Q: The target is mRNA interferase HicA from unclassified Breznakia, possibly one domain of the full protein, and the binder is an 89-residue minibinder. Everything said here about structure and binding is computed, and none of it has been measured.

Target sequence: MPYTPGEMMRLLNRNGFTCIRVRGSHYRFYNKSSKRSVTVPNHSKDLKKGTEHQILKDAGLLHLKK

Starting binder sequence: MSKEEKKRLMRKYLKEYPEELPKIKREGREAVKKARKKGYSEEDLVSIGRSYLQAMAAKVDEKRGGPSEDLKEAIESMTDDEVLDFIEN

Should I prioritize the substitution alanine 58 to glycine when choosing which binders to make?

A: No, deprioritize alanine 58 to glycine; predicted binding falls by a large margin, and the starting design remains the running best. In that design, the binder's Ala58 sits in helix 3 and packs against the target's Ile20, on a strand. With glycine there, the model no longer places the interface with confidence, so the new contacts can't be read. A plausible reason is that glycine gives up the small nonpolar methyl group that meets Ile20, and it also tends to loosen a helix.

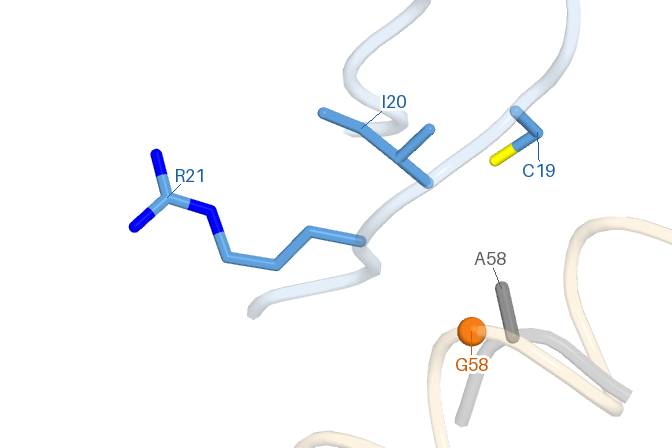
Alanine 58 to glycine on the binder, with the old side chain gray, the new residue orange and the target's Cys19, Ile20 and Arg21 blue. These views use one predicted model apiece and draw its polar contacts as dashes; the description keeps to bonds found in a majority of the models.

Q: Could tyrosine 52 to tryptophan give the binder a tighter hold on the target?

A: No, tyrosine 52 to tryptophan gives a much looser predicted hold, so the running best is unchanged. The binder's Tyr52, in helix 3, lies against the target's Gly6, Met9, Tyr27 and Asn42, and it also hydrogen-bonds to Asn42. That makes it a meeting point for a target helix, a strand and a loop. The tryptophan variant has no reliably modelled interface to compare. Tryptophan is aromatic too, but it is bulkier and lacks tyrosine's hydroxyl, and either difference could matter in so crowded a spot.

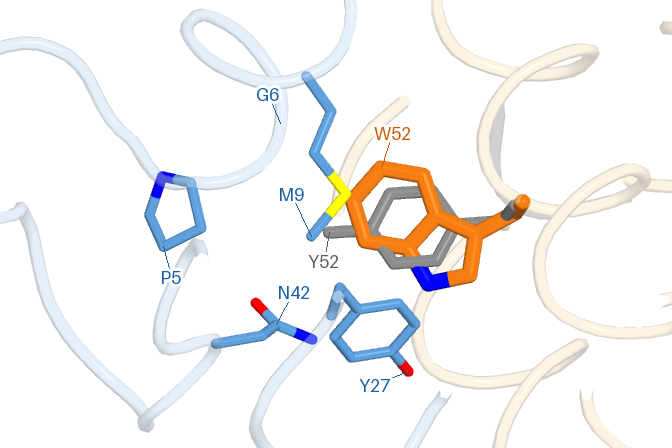
Tyrosine 52 to tryptophan on the binder, shown with the target's Pro5, Gly6, Met9, Tyr27 and Asn42.

Q: I'd be very thankful if you could tell me whether the isoleucine 24 to lysine variant loses or gains affinity relative to the running best.

A: The isoleucine 24 to lysine variant loses affinity in the predictions, and the loss is large; the running best stays in place. Ile24 is in the binder's helix 2, where it packs on the target's Val22 and Tyr27, both on strands. The model can't settle on an interface for the lysine variant. The likely problem is that lysine puts a positive charge where a greasy side chain had been meeting valine and an aromatic ring.

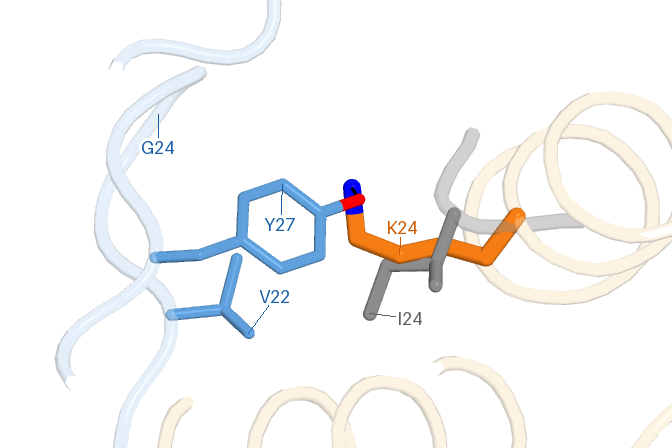
Isoleucine 24 to lysine on the binder, shown with the target's Val22, Gly24 and Tyr27.

Q: I only have budget for variants that improve binding. Does isoleucine 24 to threonine qualify?

A: Isoleucine 24 to threonine doesn't qualify; predicted binding goes down sharply, and the running best is kept. This time the interface can be read. Thr24 only grazes the target's Tyr27 and has lost Val22 altogether. Elsewhere, the binder's Lys23 and Glu27 give up their hydrogen bonds to the target's Ser25, and Ser47 gives up its bond to Arg14. Some contacts are gained: Glu43 and Asp44 now engage Arg14, and Ser51 bonds to the backbone of Met9. They evidently don't make up the difference. Threonine is smaller and more polar than isoleucine, which probably leaves the nonpolar contact underfilled.

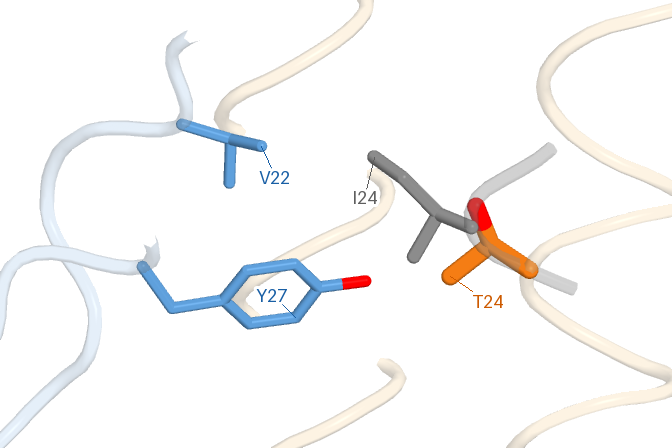
Isoleucine 24 to threonine on the binder, shown with the target's Val22 and Tyr27.

Q: With respect to the target, does the isoleucine 48 to valine variant of the binder bind more tightly than the running best?

A: No, isoleucine 48 to valine is predicted to bind far more weakly, so it is not carried forward. The binder's Ile48, in helix 3, packs on the target's Gly6 and Arg10, which share a helix. Val48 still reaches Arg10 but not Gly6. The rest of the interface shifts as well: Ile24 loses Tyr27, Glu27 loses its bond to Ser25 and Ser47 loses its bond to Arg14, while Lys38 packs on Glu7 and Asp44 pairs with Arg14. Valine is just one carbon shorter, so the shorter reach may be what costs the contact with Gly6, though a drop this large is more than that contact obviously explains.

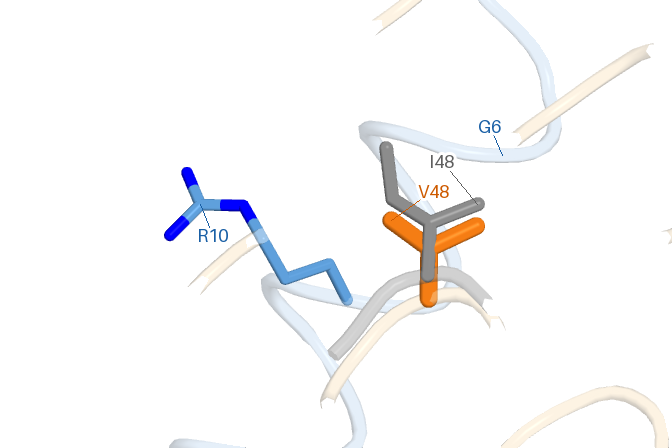
Isoleucine 48 to valine on the binder, shown with the target's Gly6 and Arg10.

Q: Should I prioritize lysine 34 to tryptophan when choosing which binders to make?

A: No, deprioritize lysine 34 to tryptophan; predicted binding falls a long way, and the running best stands. The binder's Lys34 is in helix 2 at the rim of the interface, only brushing the target's loop residues Ser44 and Lys45. The tryptophan variant's interface isn't modelled with confidence. Since the lysine was doing so little, the lost contacts don't explain the result. The bulk of tryptophan may be the trouble, but that is a guess.

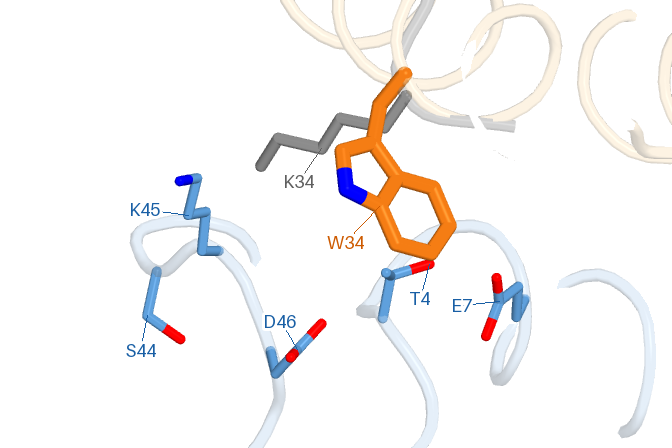
Lysine 34 to tryptophan on the binder, with the variant laid onto the earlier design's pose beside the target's Thr4, Glu7, Ser44, Lys45 and Asp46.

Q: Could serine 47 to glutamate give the binder a tighter hold on the target?

A: Yes, serine 47 to glutamate gives a tighter predicted hold, and the variant becomes the running best. In helix 3 of the binder, Ser47 packed on the target's Arg10 and hydrogen-bonded to Arg14. Glu47 keeps the packing on Arg10 and forms salt bridges with both arginines. Glutamate is longer than serine and negatively charged, and both traits suit a pair of positive side chains. This variant alone can't say which of the two matters more.

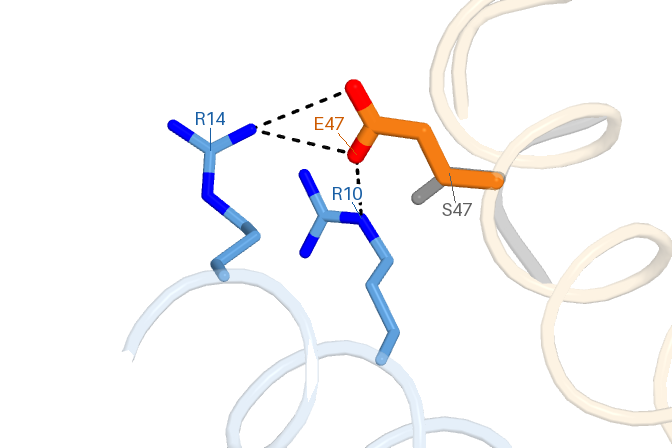
Serine 47 to glutamate on the binder, shown with the target's Arg10 and Arg14.

Q: I'd be very thankful if you could tell me whether the serine 51 to valine variant, built on the glutamate 47 design, loses or gains affinity relative to the running best.

A: The serine 51 to valine variant gains affinity in the predictions, so the running best now carries both Glu47 and Val51. Ser51, one helical turn along from position 47, had hydrogen-bonded to the target's Asn13. Val51 gives up that bond and packs instead on Met9, Asn13 and Phe29. The binder's Ile48 loses its packing on Gly6 along the way, yet the overall prediction still improves. Valine's nonpolar side chain probably suits the neighborhood of Met9 and Phe29 better than serine's small polar one.

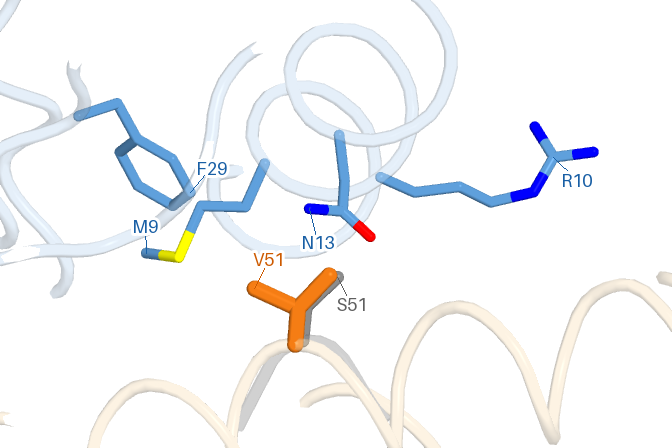
Serine 51 to valine on the binder, shown with the target's Met9, Arg10, Asn13 and Phe29.

Q: I only have budget for variants that improve binding. Does isoleucine 48 to alanine qualify?

A: Isoleucine 48 to alanine doesn't qualify; predicted binding goes down steeply, and the running best is unchanged. Ile48 now packs on the target's Arg10 alone, having already let go of Gly6. With alanine there, the model offers no dependable interface. Alanine is much smaller than isoleucine and likely leaves a gap over Arg10. Valine at this position also did badly in the predictions, so both ways of trimming the side chain point toward keeping its full size.

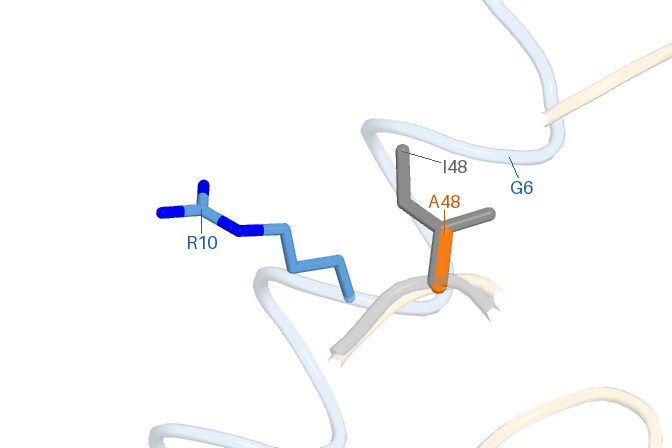
Isoleucine 48 to alanine on the binder, with the variant laid onto the earlier design's pose beside the target's Gly6 and Arg10.

Q: With respect to the target, does the alanine 31 to phenylalanine variant of the binder bind more tightly than the running best?

A: No, alanine 31 to phenylalanine is predicted to bind much more weakly, and the running best is kept. Ala31, in the binder's helix 2, just touches the target's Gly6. Phe31 makes more local contact, packing on Gly6 and Glu7. Meanwhile the binder's Tyr52 loses its packing on Asn42, and Gln54 loses its packing on Cys19. Perhaps the large ring needs room that the close fit here doesn't have, disturbing better-placed neighbors. More contact at one position doesn't guarantee a better interface.

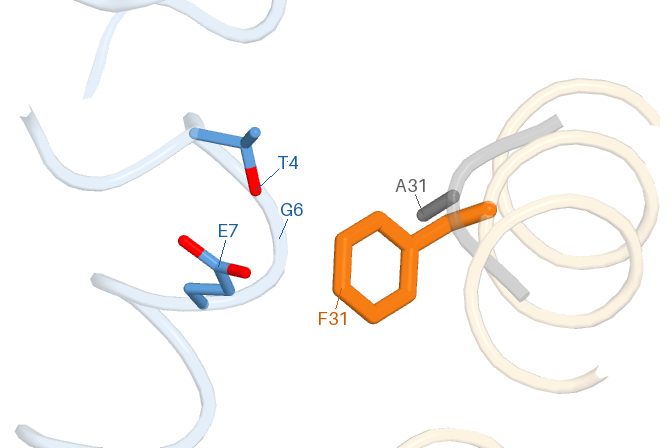
Alanine 31 to phenylalanine on the binder, shown with the target's Thr4, Gly6 and Glu7.

Q: Should I prioritize glutamate 62 to glutamine when choosing which binders to make?

A: There is no particular reason to prioritize glutamate 62 to glutamine; predicted binding is about unchanged, and the running best stays. Glu62, toward the end of the binder's helix 3, forms a salt bridge with the target's Arg23. Gln62 has no charge to offer Arg23, but it packs on Arg21 and hydrogen-bonds to the backbone of Val22. Two other contacts fade, Gln54's bond to Asn13 and Lys59's packing on Val22. The new polar contacts may roughly offset what is lost.

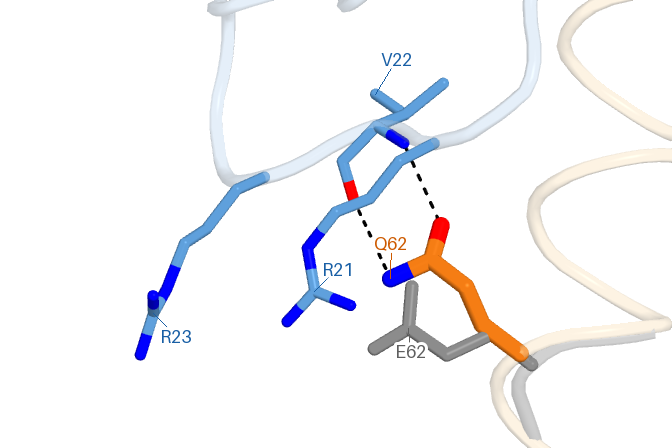
Glutamate 62 to glutamine on the binder, shown with the target's Arg21, Val22 and Arg23.

Q: Could glutamate 47 to glutamine give the binder a tighter hold on the target?

A: No, with glutamate 47 to glutamine the predicted hold stays similar, so Glu47 remains in the running best. Glu47 currently packs on the target's Arg10 and pairs with it through a salt bridge. Gln47 keeps the packing and hydrogen-bonds to both Arg10 and Arg14. Glutamine is nearly the same size as glutamate but neutral. That suggests a long polar side chain able to reach the arginines may count for more here than the negative charge itself.

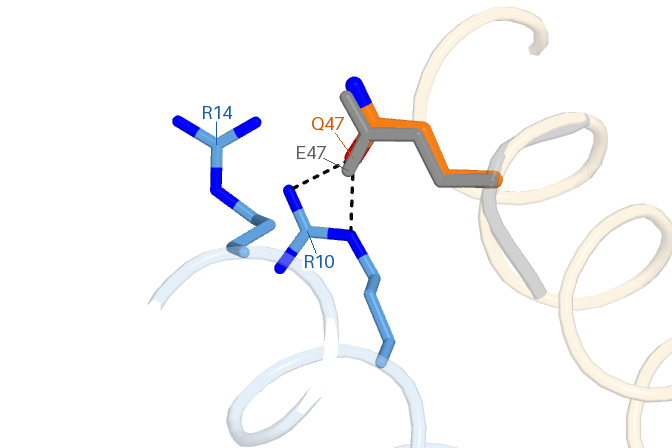
Glutamate 47 to glutamine on the binder, shown with the target's Arg10 and Arg14.

Q: I'd be very thankful if you could tell me whether the glutamate 62 to histidine variant loses or gains affinity relative to the running best.

A: The glutamate 62 to histidine variant shows neither gain nor loss to speak of in the predictions, and the running best is retained. The salt bridge from Glu62 to the target's Arg23 goes, and His62 instead packs on Arg21 and hydrogen-bonds to it. As with glutamine, the side chain swaps one arginine for its near neighbor. Histidine is still polar enough to form a hydrogen bond, which may be why little changes.

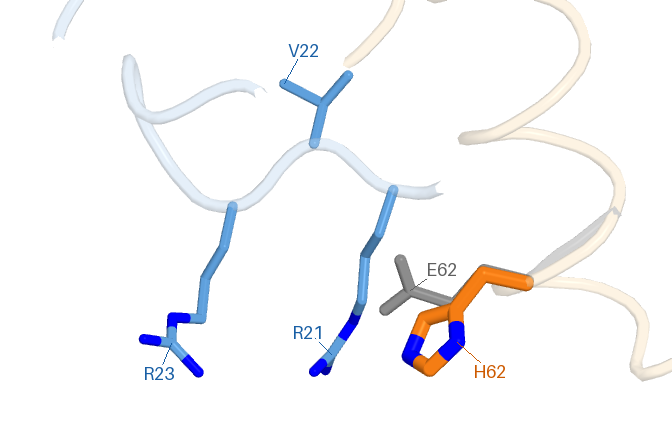
Glutamate 62 to histidine on the binder, shown with the target's Arg21, Val22 and Arg23.

Q: I only have budget for variants that improve binding. Does lysine 34 to glutamate qualify?

A: Lysine 34 to glutamate doesn't qualify; predicted binding is flat, and the running best keeps its lysine. Lys34 only skims the target's Ser44 and Lys45, whereas Glu34 packs on Lys45. Opposite charges should favor that meeting, but Tyr52 loses its packing on Asn42 and Gln54 loses its bond to Asn13, which may cancel any benefit. The position accepts a change of charge far better than it accepted tryptophan.

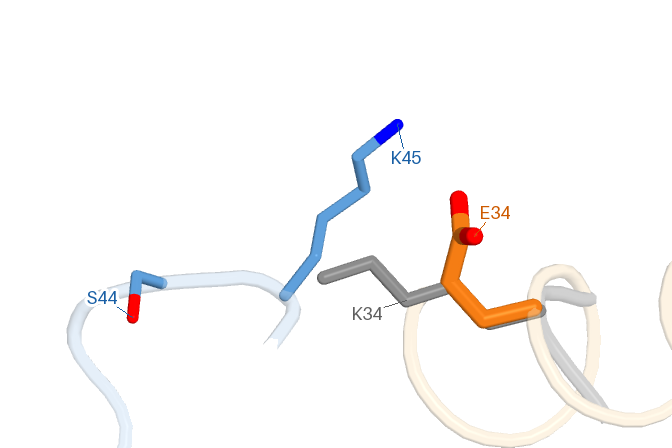
Lysine 34 to glutamate on the binder, shown with the target's Ser44 and Lys45.

Q: With respect to the target, does the alanine 55 to asparagine variant of the binder bind more tightly than the running best?

A: No, alanine 55 to asparagine is predicted to bind far more weakly, and it is set aside. Ala55 lies in the middle of the binder's helix 3 contact, packed on the target's Cys19 and Tyr27. The asparagine variant yields no interface the model is sure of. Asparagine is both larger and more polar than alanine, a poor match for a small nonpolar contact, and that is the likeliest explanation.

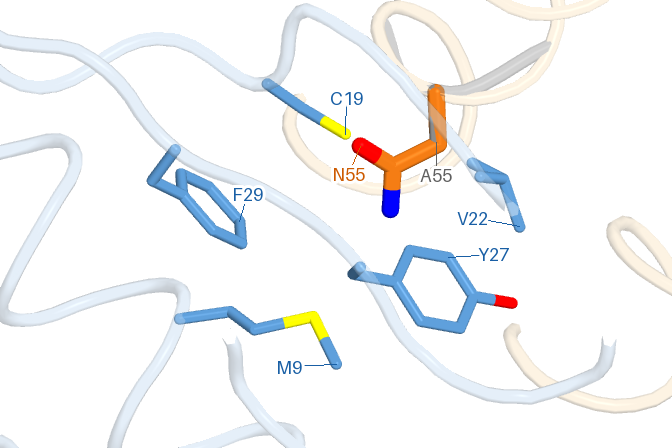
Alanine 55 to asparagine on the binder, with the variant laid onto the earlier design's pose beside the target's Met9, Cys19, Val22, Tyr27 and Phe29.

Q: Should I prioritize glutamate 62 to tyrosine when choosing which binders to make?

A: There is no particular reason to prioritize glutamate 62 to tyrosine; predicted binding is essentially the same, and Glu62 stays in the running best. Tyr62 gives up the salt bridge with the target's Arg23, then packs on Arg21 and hydrogen-bonds to it, much as histidine did. Tyrosine combines a ring with a polar hydroxyl, so it can plausibly make both kinds of contact. Even this much larger side chain is tolerated here.

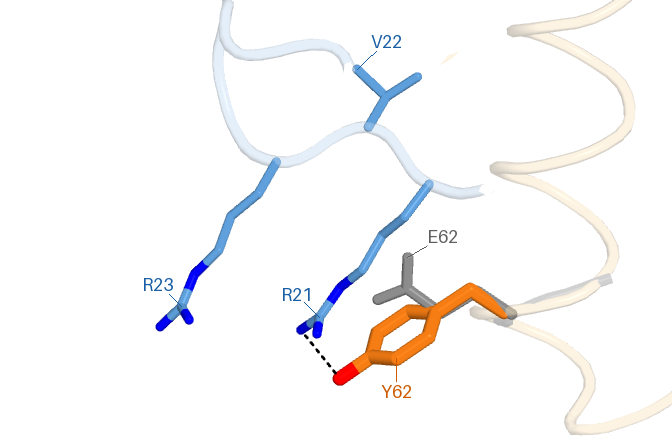
Glutamate 62 to tyrosine on the binder, shown with the target's Arg21, Val22 and Arg23.

Q: Could glutamate 27 to histidine give the binder a tighter hold on the target?

A: No, glutamate 27 to histidine leaves the predicted hold about the same, so the running best is not replaced. In the binder's helix 2, Glu27 hydrogen-bonds to the target's Ser25, Tyr27 and Asn42, and packs on Asn42. His27 packs on all three but keeps a hydrogen bond only to Tyr27. Lys23's bond to Ser25 and Gln54's bond to Asn13 also disappear. Histidine's ring may recover through packing some of what is lost in hydrogen bonding.

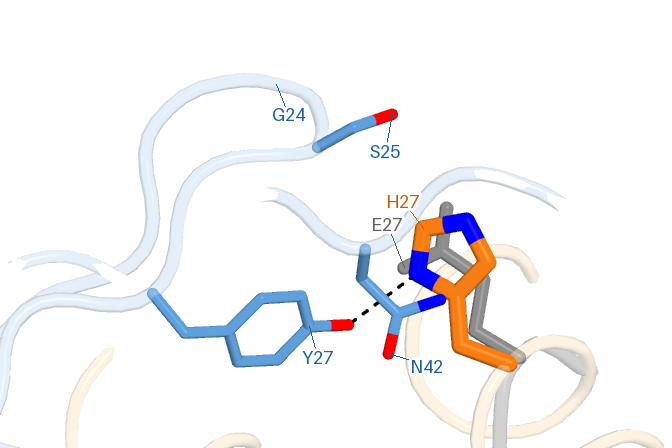
Glutamate 27 to histidine on the binder, shown with the target's Gly24, Ser25, Tyr27 and Asn42.

Q: Which design is the overall best, and how does it differ from the start?

A: It is the starting design with serine 47 to glutamate and serine 51 to valine. Its interface is modelled with confidence, and its predicted binding is far better than the starting design's.

Final binder sequence: MSKEEKKRLMRKYLKEYPEELPKIKREGREAVKKARKKGYSEEDLVEIGRVYLQAMAAKVDEKRGGPSEDLKEAIESMTDDEVLDFIEN

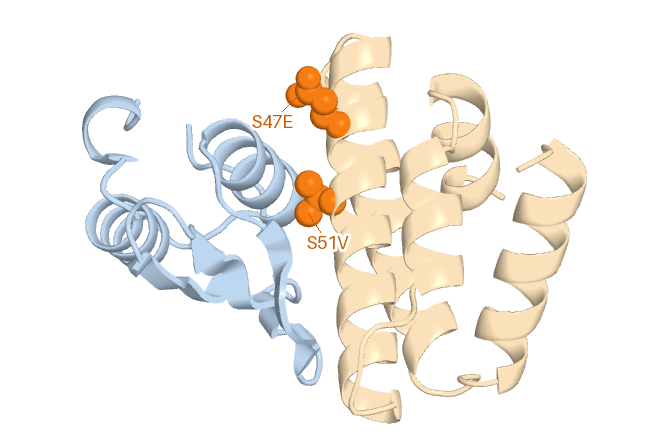
The whole final complex, with the target pale blue, the binder pale orange and the side chains that differ from the start, Glu47 and Val51, as orange spheres.

Q: What does this target want from a binder?

A: The predictions favor a nonpolar center with polar contacts around it. On the binder, Ile24 should stay greasy to cover the target's Val22 and Tyr27; lysine and threonine both fare badly there. Ile48 should keep its full size against Arg10, since valine and alanine both lose heavily. Val51 suits the patch formed by Met9, Asn13 and Phe29. Ala55 and Ala58 should stay small and nonpolar, though each rests on a single substitution. Tyr52 is best left as tyrosine, again on the evidence of one variant.

Around that center, position 47 wants a long polar side chain that reaches Arg10 and, where it can, Arg14; glutamate and glutamine are predicted to do about equally well. Position 62, near Arg21 and Arg23, is forgiving: glutamate, glutamine, histidine and tyrosine all come out alike. Position 27 accepts glutamate or histidine beside Ser25, Tyr27 and Asn42.

What the predictions advise against is polarity or charge at position 24, trimming at position 48, and large aromatic side chains at positions 31 and 34 of helix 2. At position 34 a change of charge makes little difference, so bulk is the likelier concern. New contacts also need weighing against those lost elsewhere, as phenylalanine 31 shows.